Stepwise mutation of a nanobody against a ribosome silencing factor

The target was the ribosome silencing factor of Parolsenella: MTQPMDVAREAALAADAKKATDIVALDVRGLSDVADAIVVCTAANSRLASSVVDEVEDRLRSRFGLSALSVTGENDGPWVLADFGDVLVHVFSPEGRDYYRIERLWGDAPAIDVAFED

The starting nanobody (VHH), numbered sequentially along its chain, was: QVQLQESGGGLVQAGGSLRLSCAASEHSFDFESLGWFRQAPGKEREFVAAIMWKLKIRYYADSVKGRFTISRDNAKRTQYLQMSSLKPEDTAVYYCAAADRPVTSYAPDEWDYWGQGTQVTVSS

Structure prediction before any mutation:
Amino acid sequence: MTQPMDVAREAALAADAKKATDIVALDVRGLSDVADAIVVCTAANSRLASSVVDEVEDRLRSRFGLSALSVTGENDGPWVLADFGDVLVHVFSPEGRDYYRIERLWGDAPAIDVAFED
Amino acid sequence: QVQLQESGGGLVQAGGSLRLSCAASEHSFDFESLGWFRQAPGKEREFVAAIMWKLKIRYYADSVKGRFTISRDNAKRTQYLQMSSLKPEDTAVYYCAAADRPVTSYAPDEWDYWGQGTQVTVSS
Repeated sequence: MTQPMDVAREAALAADAKKATDIVALDVRGLSDVADAIVVCTAANSRLASSVVDEVEDRLRSRFGLSALSVTGENDGPWVLADFGDVLVHVFSPEGRDYYRIERLWGDAPAIDVAFED
Repeated sequence: QVQLQESGGGLVQAGGSLRLSCAASEHSFDFESLGWFRQAPGKEREFVAAIMWKLKIRYYADSVKGRFTISRDNAKRTQYLQMSSLKPEDTAVYYCAAADRPVTSYAPDEWDYWGQGTQVTVSS
């Protein structure tokens, strides 16, 4: 029914619409036992991080009927996780993104093609 | 001071399986990051696996990917390393480690708490 790669693409597009930067979507099937796709992005401040999470939630609910199972992390902290089951969305502060560099943990993962709107 | 205690080590034939356990000695066990390292004779302690359980991240050294699985049982406050398809080169003392913060580094000095180690020997 709903394809995790399509969900990840929509989450990445939602993050882009709210001015997140350094957006990466990764196909982690075979590399992760908790998800099929990971979306990683950077939000310049806590207000933007909240806006990104809200937009992702709104779009995934609207397009796929999909709600977050949980949202973990502080809005003003370096790292927020929105968990949609097969798709995990990680939102970092700029400092958190540089310090943790979590996409290196899945360096073998193929990138998911996302057609960002210009 | 929190001390970690490993168990489950032993002797196993190549191709076999073992499950290691790690528990805290005295305190409520709610570390953010949990990990395993190993040290073979004459070698440096090397990273094996880690979990940031709240953030849903598990990561592994390349040499063990697909064969080892790290997990946590919140009810028992215990972390586990399930080892399968064991090879003689997996022979080492295995140490559990923990930190009160997310850790994405393979470096041992990023980890705050350590166990005493448990021997795993894989016979050829």

Every structure and every effect on binding described here came from computation, not experiment.

Round 1 tested Ile57Arg in the binder's CDR2, and the predicted verdict was a loss. Ile57 had rested against target Trp79, His90 and Trp106, whereas the variant could not be placed on the target with confidence. A long, charged side chain was probably ill suited to this aromatic cluster.

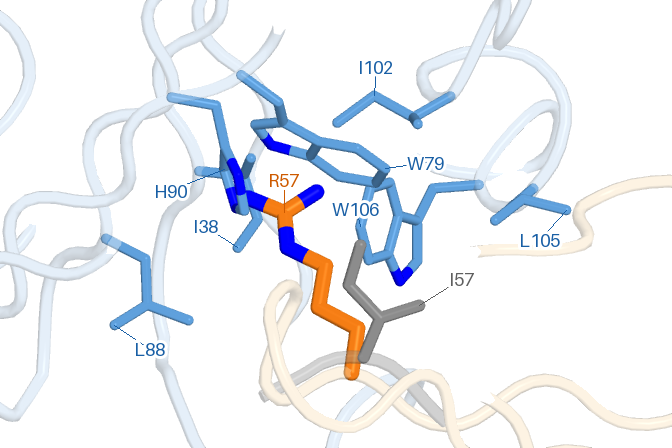
Ile57Arg overlaid on the earlier pose near target Trp79, His90 and Trp106, with the old side chain gray, the new one orange and target residues blue. Each close-up shows one of several predicted models, with close polar atoms joined by dashes; a bond that most other predictions lack is treated as absent in the text.

In round 2, with Thr104Ser in CDR3, predicted affinity fell relative to the working design, still the starting nanobody. Binder Thr104 had touched target Tyr100 and hydrogen-bonded to its backbone, while its own backbone bonded to target Arg104. No reliable pose emerged for serine, but since it retains the hydroxyl, the missing methyl group may have mattered.

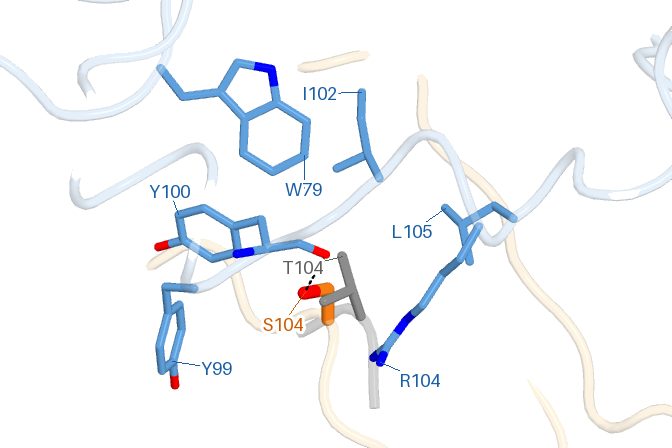
Thr104Ser with target Trp79, Tyr100, Arg104 and Leu105.

Pro102Trp, placed in CDR3 in round 3, appeared highly unfavorable to predicted binding. The compact proline had nestled against target Trp79 and Tyr100. The variant's position was uncertain; tryptophan may have been too bulky, or the loop may have needed proline's backbone constraint.

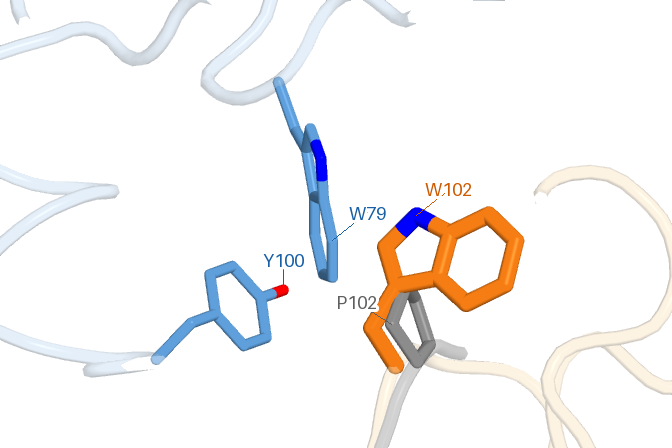
Pro102Trp overlaid on the earlier pose beside target Trp79 and Tyr100.

The Pro102Phe variant of round 4 was predicted to bind far less tightly than the working design. Again, no dependable model of the complex resulted. Evidently a smaller aromatic ring could not substitute for proline either, despite the aromatic target residues nearby.

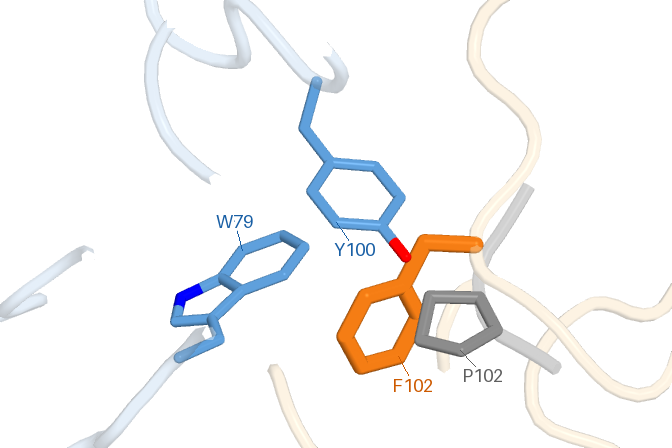
Pro102Phe with target Trp79 and Tyr100.

In round 5, Met52Phe in CDR2 gave a weaker predicted binder. Met52 had lain against target Trp79, and the variant lacked a well-defined binding mode. Both side chains are hydrophobic, so methionine's flexibility perhaps allowed a fit that a rigid ring could not reproduce.

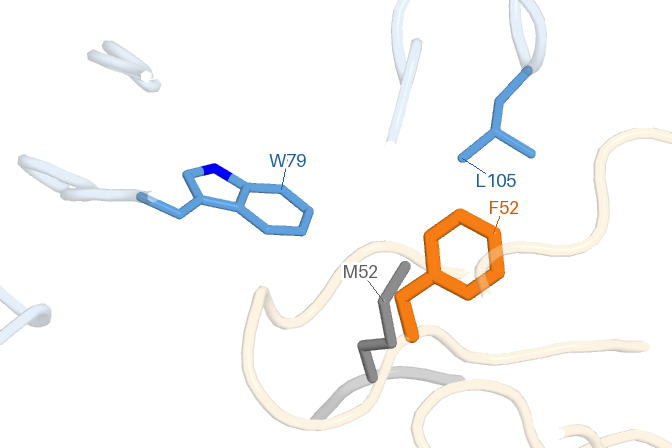
Met52Phe with target Trp79 and Leu105.

Tyr59Met, the CDR2 mutation of round 6, was expected to weaken binding. The tyrosine had packed against target Leu105. Methionine yielded no trustworthy pose, which suggested that hydrophobicity alone could not replace the broad, flat ring.

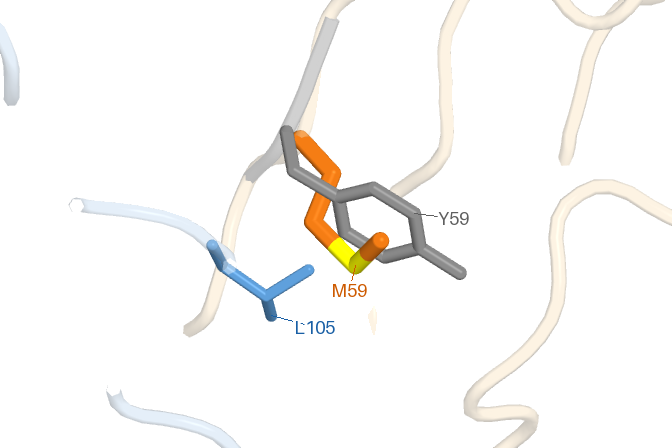
Tyr59Met overlaid on the earlier pose beside target Leu105.

Round 7 tested Thr104Asn, and the prediction was a large loss. Modelling did not settle on a placement, so the fate of threonine's contacts with target Tyr100 and Arg104 was unclear. Asparagine, like serine, can hydrogen-bond but lacks threonine's methyl and β-branch, hinting that shape and nonpolar surface counted here.

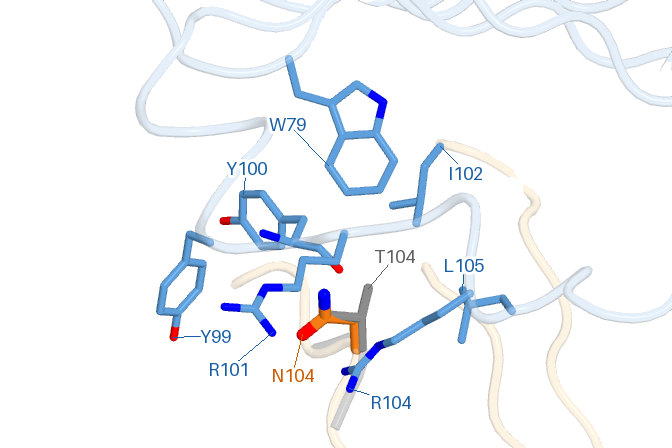
Thr104Asn overlaid on the earlier pose near target Trp79, Tyr100, Arg104 and Leu105.

With Lys56Arg in CDR2, in round 8, computed affinity rose above that of the working design. Lysine had contacted target Leu81 and formed a salt bridge with Asp83. Arginine kept both interactions, added packing against target Asp83 and Leu88, and hydrogen-bonded to the backbone of Val34 and Gly85. Its guanidinium group, which can engage several acceptors at once, probably explained the gain. Elsewhere, binder Arg58 gained contact with target Val34, while binder Thr104 stopped packing against target Tyr100. The mutation entered the working design.

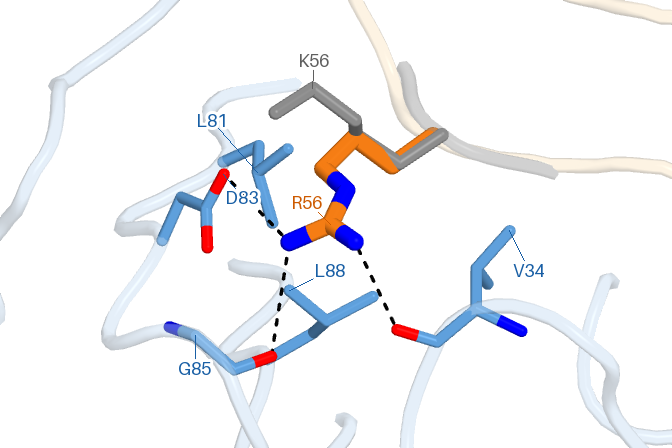
Lys56Arg with target Val34, Leu81, Asp83, Gly85 and Leu88.

In round 9, Arg56Ser seemed very detrimental to modelled binding. No convincing pose was obtained. Short and uncharged, serine could not form the salt bridge to target Asp83 and was unlikely to match arginine's reach along Leu81 and Leu88.

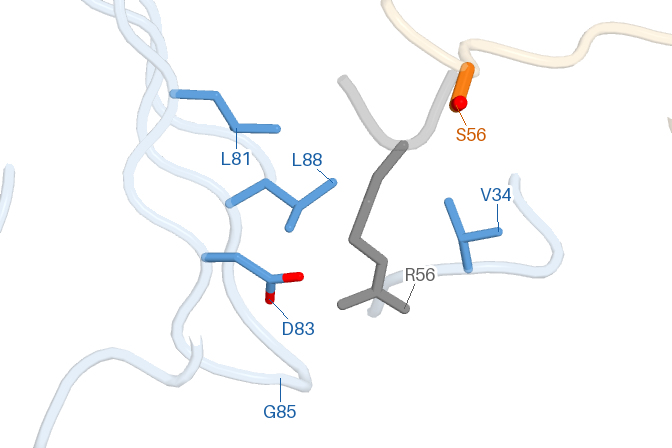
Arg56Ser with target Val34, Leu81, Asp83, Gly85 and Leu88.

The complex formed by the CDR3 variant Ser105Asp in round 10 was predicted to be less tight than that of the working design. Binder Ser105 had only grazed target Arg104. Although aspartate might in principle pair with that arginine, the variant's placement was unreliable, and the contacts did not explain the loss.

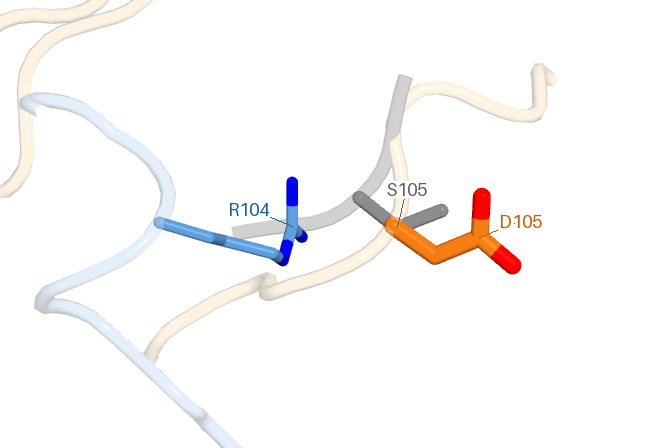
Ser105Asp overlaid on the earlier pose beside target Arg104.

In round 11, Pro102Lys made a much weaker predicted binder, again without a secure pose. A flexible, charged side chain thus fared poorly, as the aromatics had, pointing to a preference for proline's compact, constrained ring against target Trp79 and Tyr100.

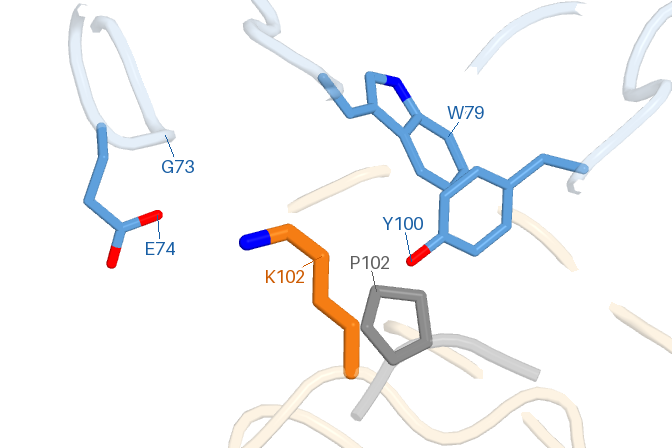
Pro102Lys with target Gly73, Glu74, Trp79 and Tyr100.

Leu55Phe, made in CDR2 in round 12, was expected to strengthen binding greatly. Leucine had packed only against target Trp79, whereas phenylalanine also reached Thr72 and Leu81. The backbone of neighboring binder Lys54 gained a hydrogen bond to target Thr72 as well. The ring presumably covered more of the nonpolar surface of these strands and helped seat the loop. Phe55 joined Arg56 in the working design.

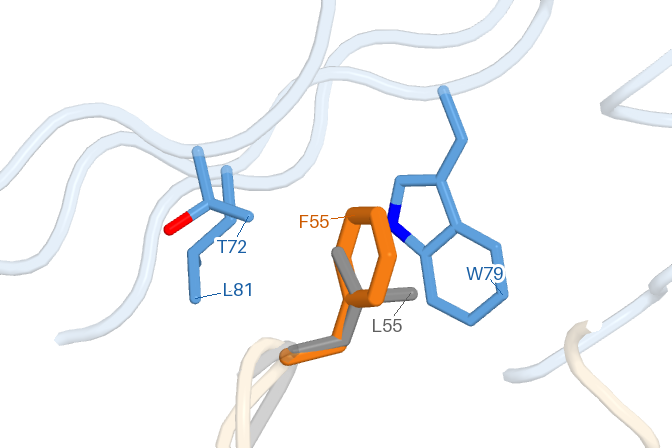
Leu55Phe with target Thr72, Trp79 and Leu81.

Round 13 tested Lys54Asn in CDR2, and the predicted effect was about neutral. Both residues bonded to target Thr72 through their own backbone, which likely made the side chain unimportant. Binder Arg56 lost its hydrogen bond to target Gly85 at no apparent cost. The working design retained Lys54.

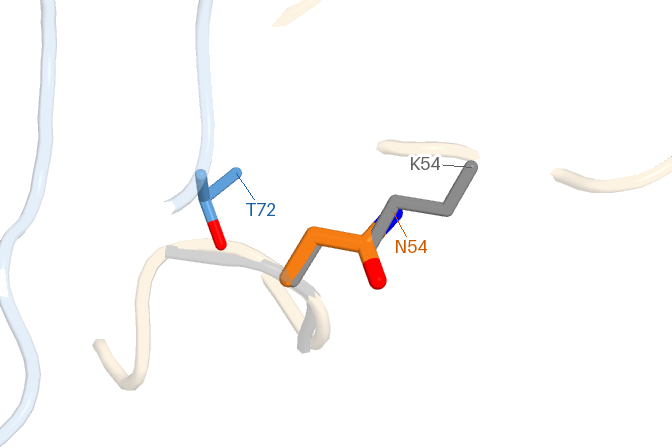
Lys54Asn with target Thr72.

With Tyr59Arg, in round 14, predicted affinity dropped far below that of the working design. The variant could not be positioned reliably. Trading an aromatic ring for a charged chain plausibly removed a good nonpolar partner for target Leu105.

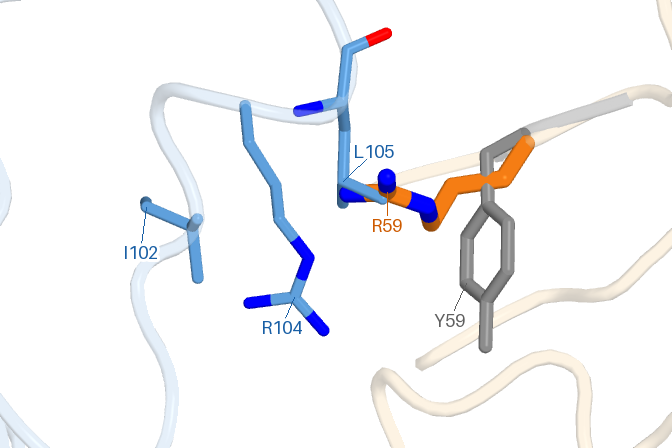
Tyr59Arg overlaid on the earlier pose near target Ile102, Arg104 and Leu105.

In round 15, Phe55Lys appeared strongly unfavorable to computed binding. Lysine still touched target Trp79 and added a hydrogen bond to its backbone, but gave up the packing against Thr72 and Leu81. The bond from binder Lys54 to target Thr72 also disappeared. The new polar contact apparently could not repay the loss of hydrophobic coverage.

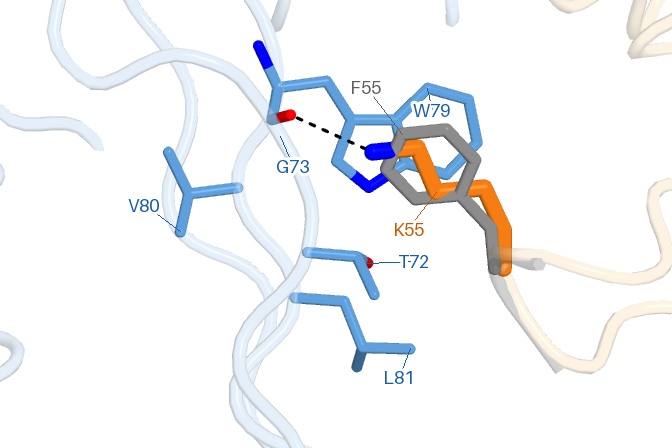
Phe55Lys with target Thr72, Trp79 and Leu81.

The Thr104Val variant of round 16 was predicted to bind more tightly than the working design. By this stage, binder Thr104 was packing against target Trp79 and Leu105 while keeping its hydrogen bonds to Tyr100 and Arg104. Valine, similar in shape but with a methyl in place of the hydroxyl, exchanged the bond to target Tyr100 for packing against that residue and kept the other contacts. Nonpolar contact therefore seemed worth more here than the side-chain hydrogen bond. The gain came even though binder Arg56 lost its bond to target Gly85 and binder Ile57 lost contact with target Ile102. Val104 was carried forward.

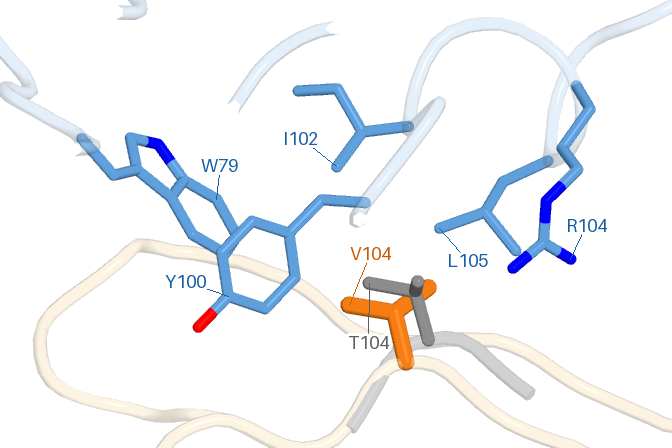
Thr104Val with target Trp79, Tyr100, Arg104 and Leu105.

In round 17, Tyr59Ser produced a far weaker predicted binder. Serine scarcely reached target Leu105. The binder's framework residue Tyr60 also stopped packing against target Asp33, and binder Val104 lost both its contact with target Trp79 and its backbone bond to target Arg104. These wider changes suggested that the tyrosine ring helped hold other parts of the interface in place.

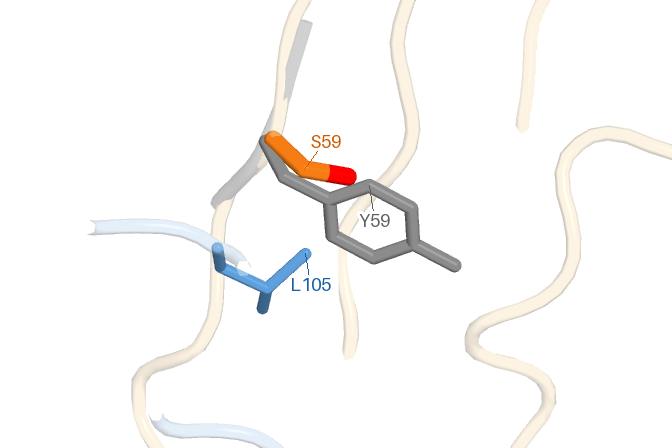
Tyr59Ser with target Leu105.

Val104Ser, in round 18, was expected to make binding weaker. Serine restored the hydrogen bond to the backbone of target Tyr100, but lost the packing against target Trp79, Tyr100 and Leu105 and the backbone bond to Arg104. Binder Lys54 also lost its bond to target Thr72. Regained contacts, from binder Arg56 to target Gly85 and from binder Ile57 to target His90 and Ile102, did not compensate. This again implied a preference for a branched, nonpolar side chain, and Val104 was retained.

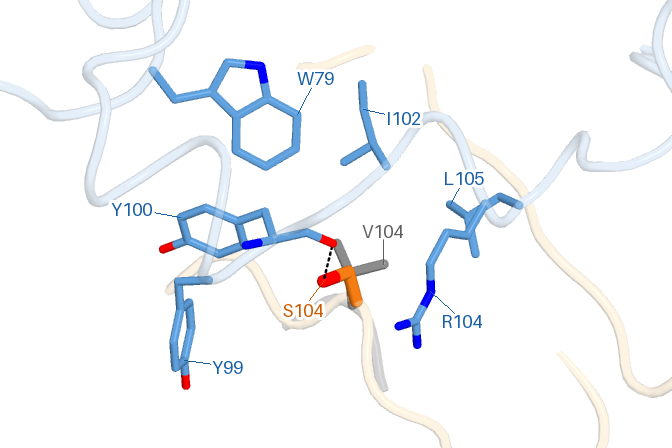
Val104Ser with target Trp79, Tyr100, Arg104 and Leu105.

The best design overall was Leu55Phe+Lys56Arg+Thr104Val, which had a confidently modelled interface and was predicted to bind far better than the starting nanobody.

Its sequence was: QVQLQESGGGLVQAGGSLRLSCAASEHSFDFESLGWFRQAPGKEREFVAAIMWKFRIRYYADSVKGRFTISRDNAKRTQYLQMSSLKPEDTAVYYCAAADRPVVSYAPDEWDYWGQGTQVTVSS

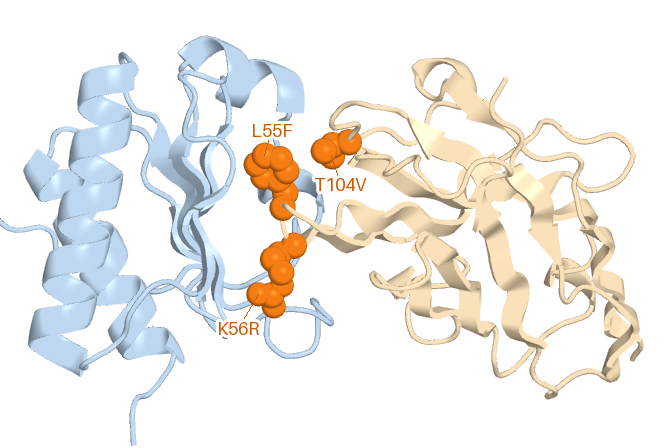
The whole final complex, with the target pale blue, the binder pale orange and the side chains that differ from the start shown as orange spheres.

Overall, the predictions favored close nonpolar packing around target Trp79, which was contacted by binder Met52, Phe55, Ile57, Pro102 and Val104. Each position had its own preferred shape: a flexible chain at 52, an aromatic ring extending to target Thr72 and Leu81 at 55, isoleucine against target Trp106 at 57, proline at 102, and a small, branched hydrophobic residue against target Tyr100 and Leu105 at 104. At binder position 59, beside target Leu105, tyrosine outperformed every replacement tried.

Positive charge was favored where it met an acidic partner, most clearly with binder Arg56 at target Asp83. Binder Arg58 formed a salt bridge and Tyr60 a hydrogen bond with target Asp33, although neither was mutated. Position 54 contributed through its backbone and tolerated asparagine. The predictions argued against charged residues at binder positions 55, 57, 59 and 102, aromatic rings at 52 and 102, serine at 56 and 59, aspartate at 105, and giving up hydrophobic packing for a side-chain hydrogen bond at 55 or 104.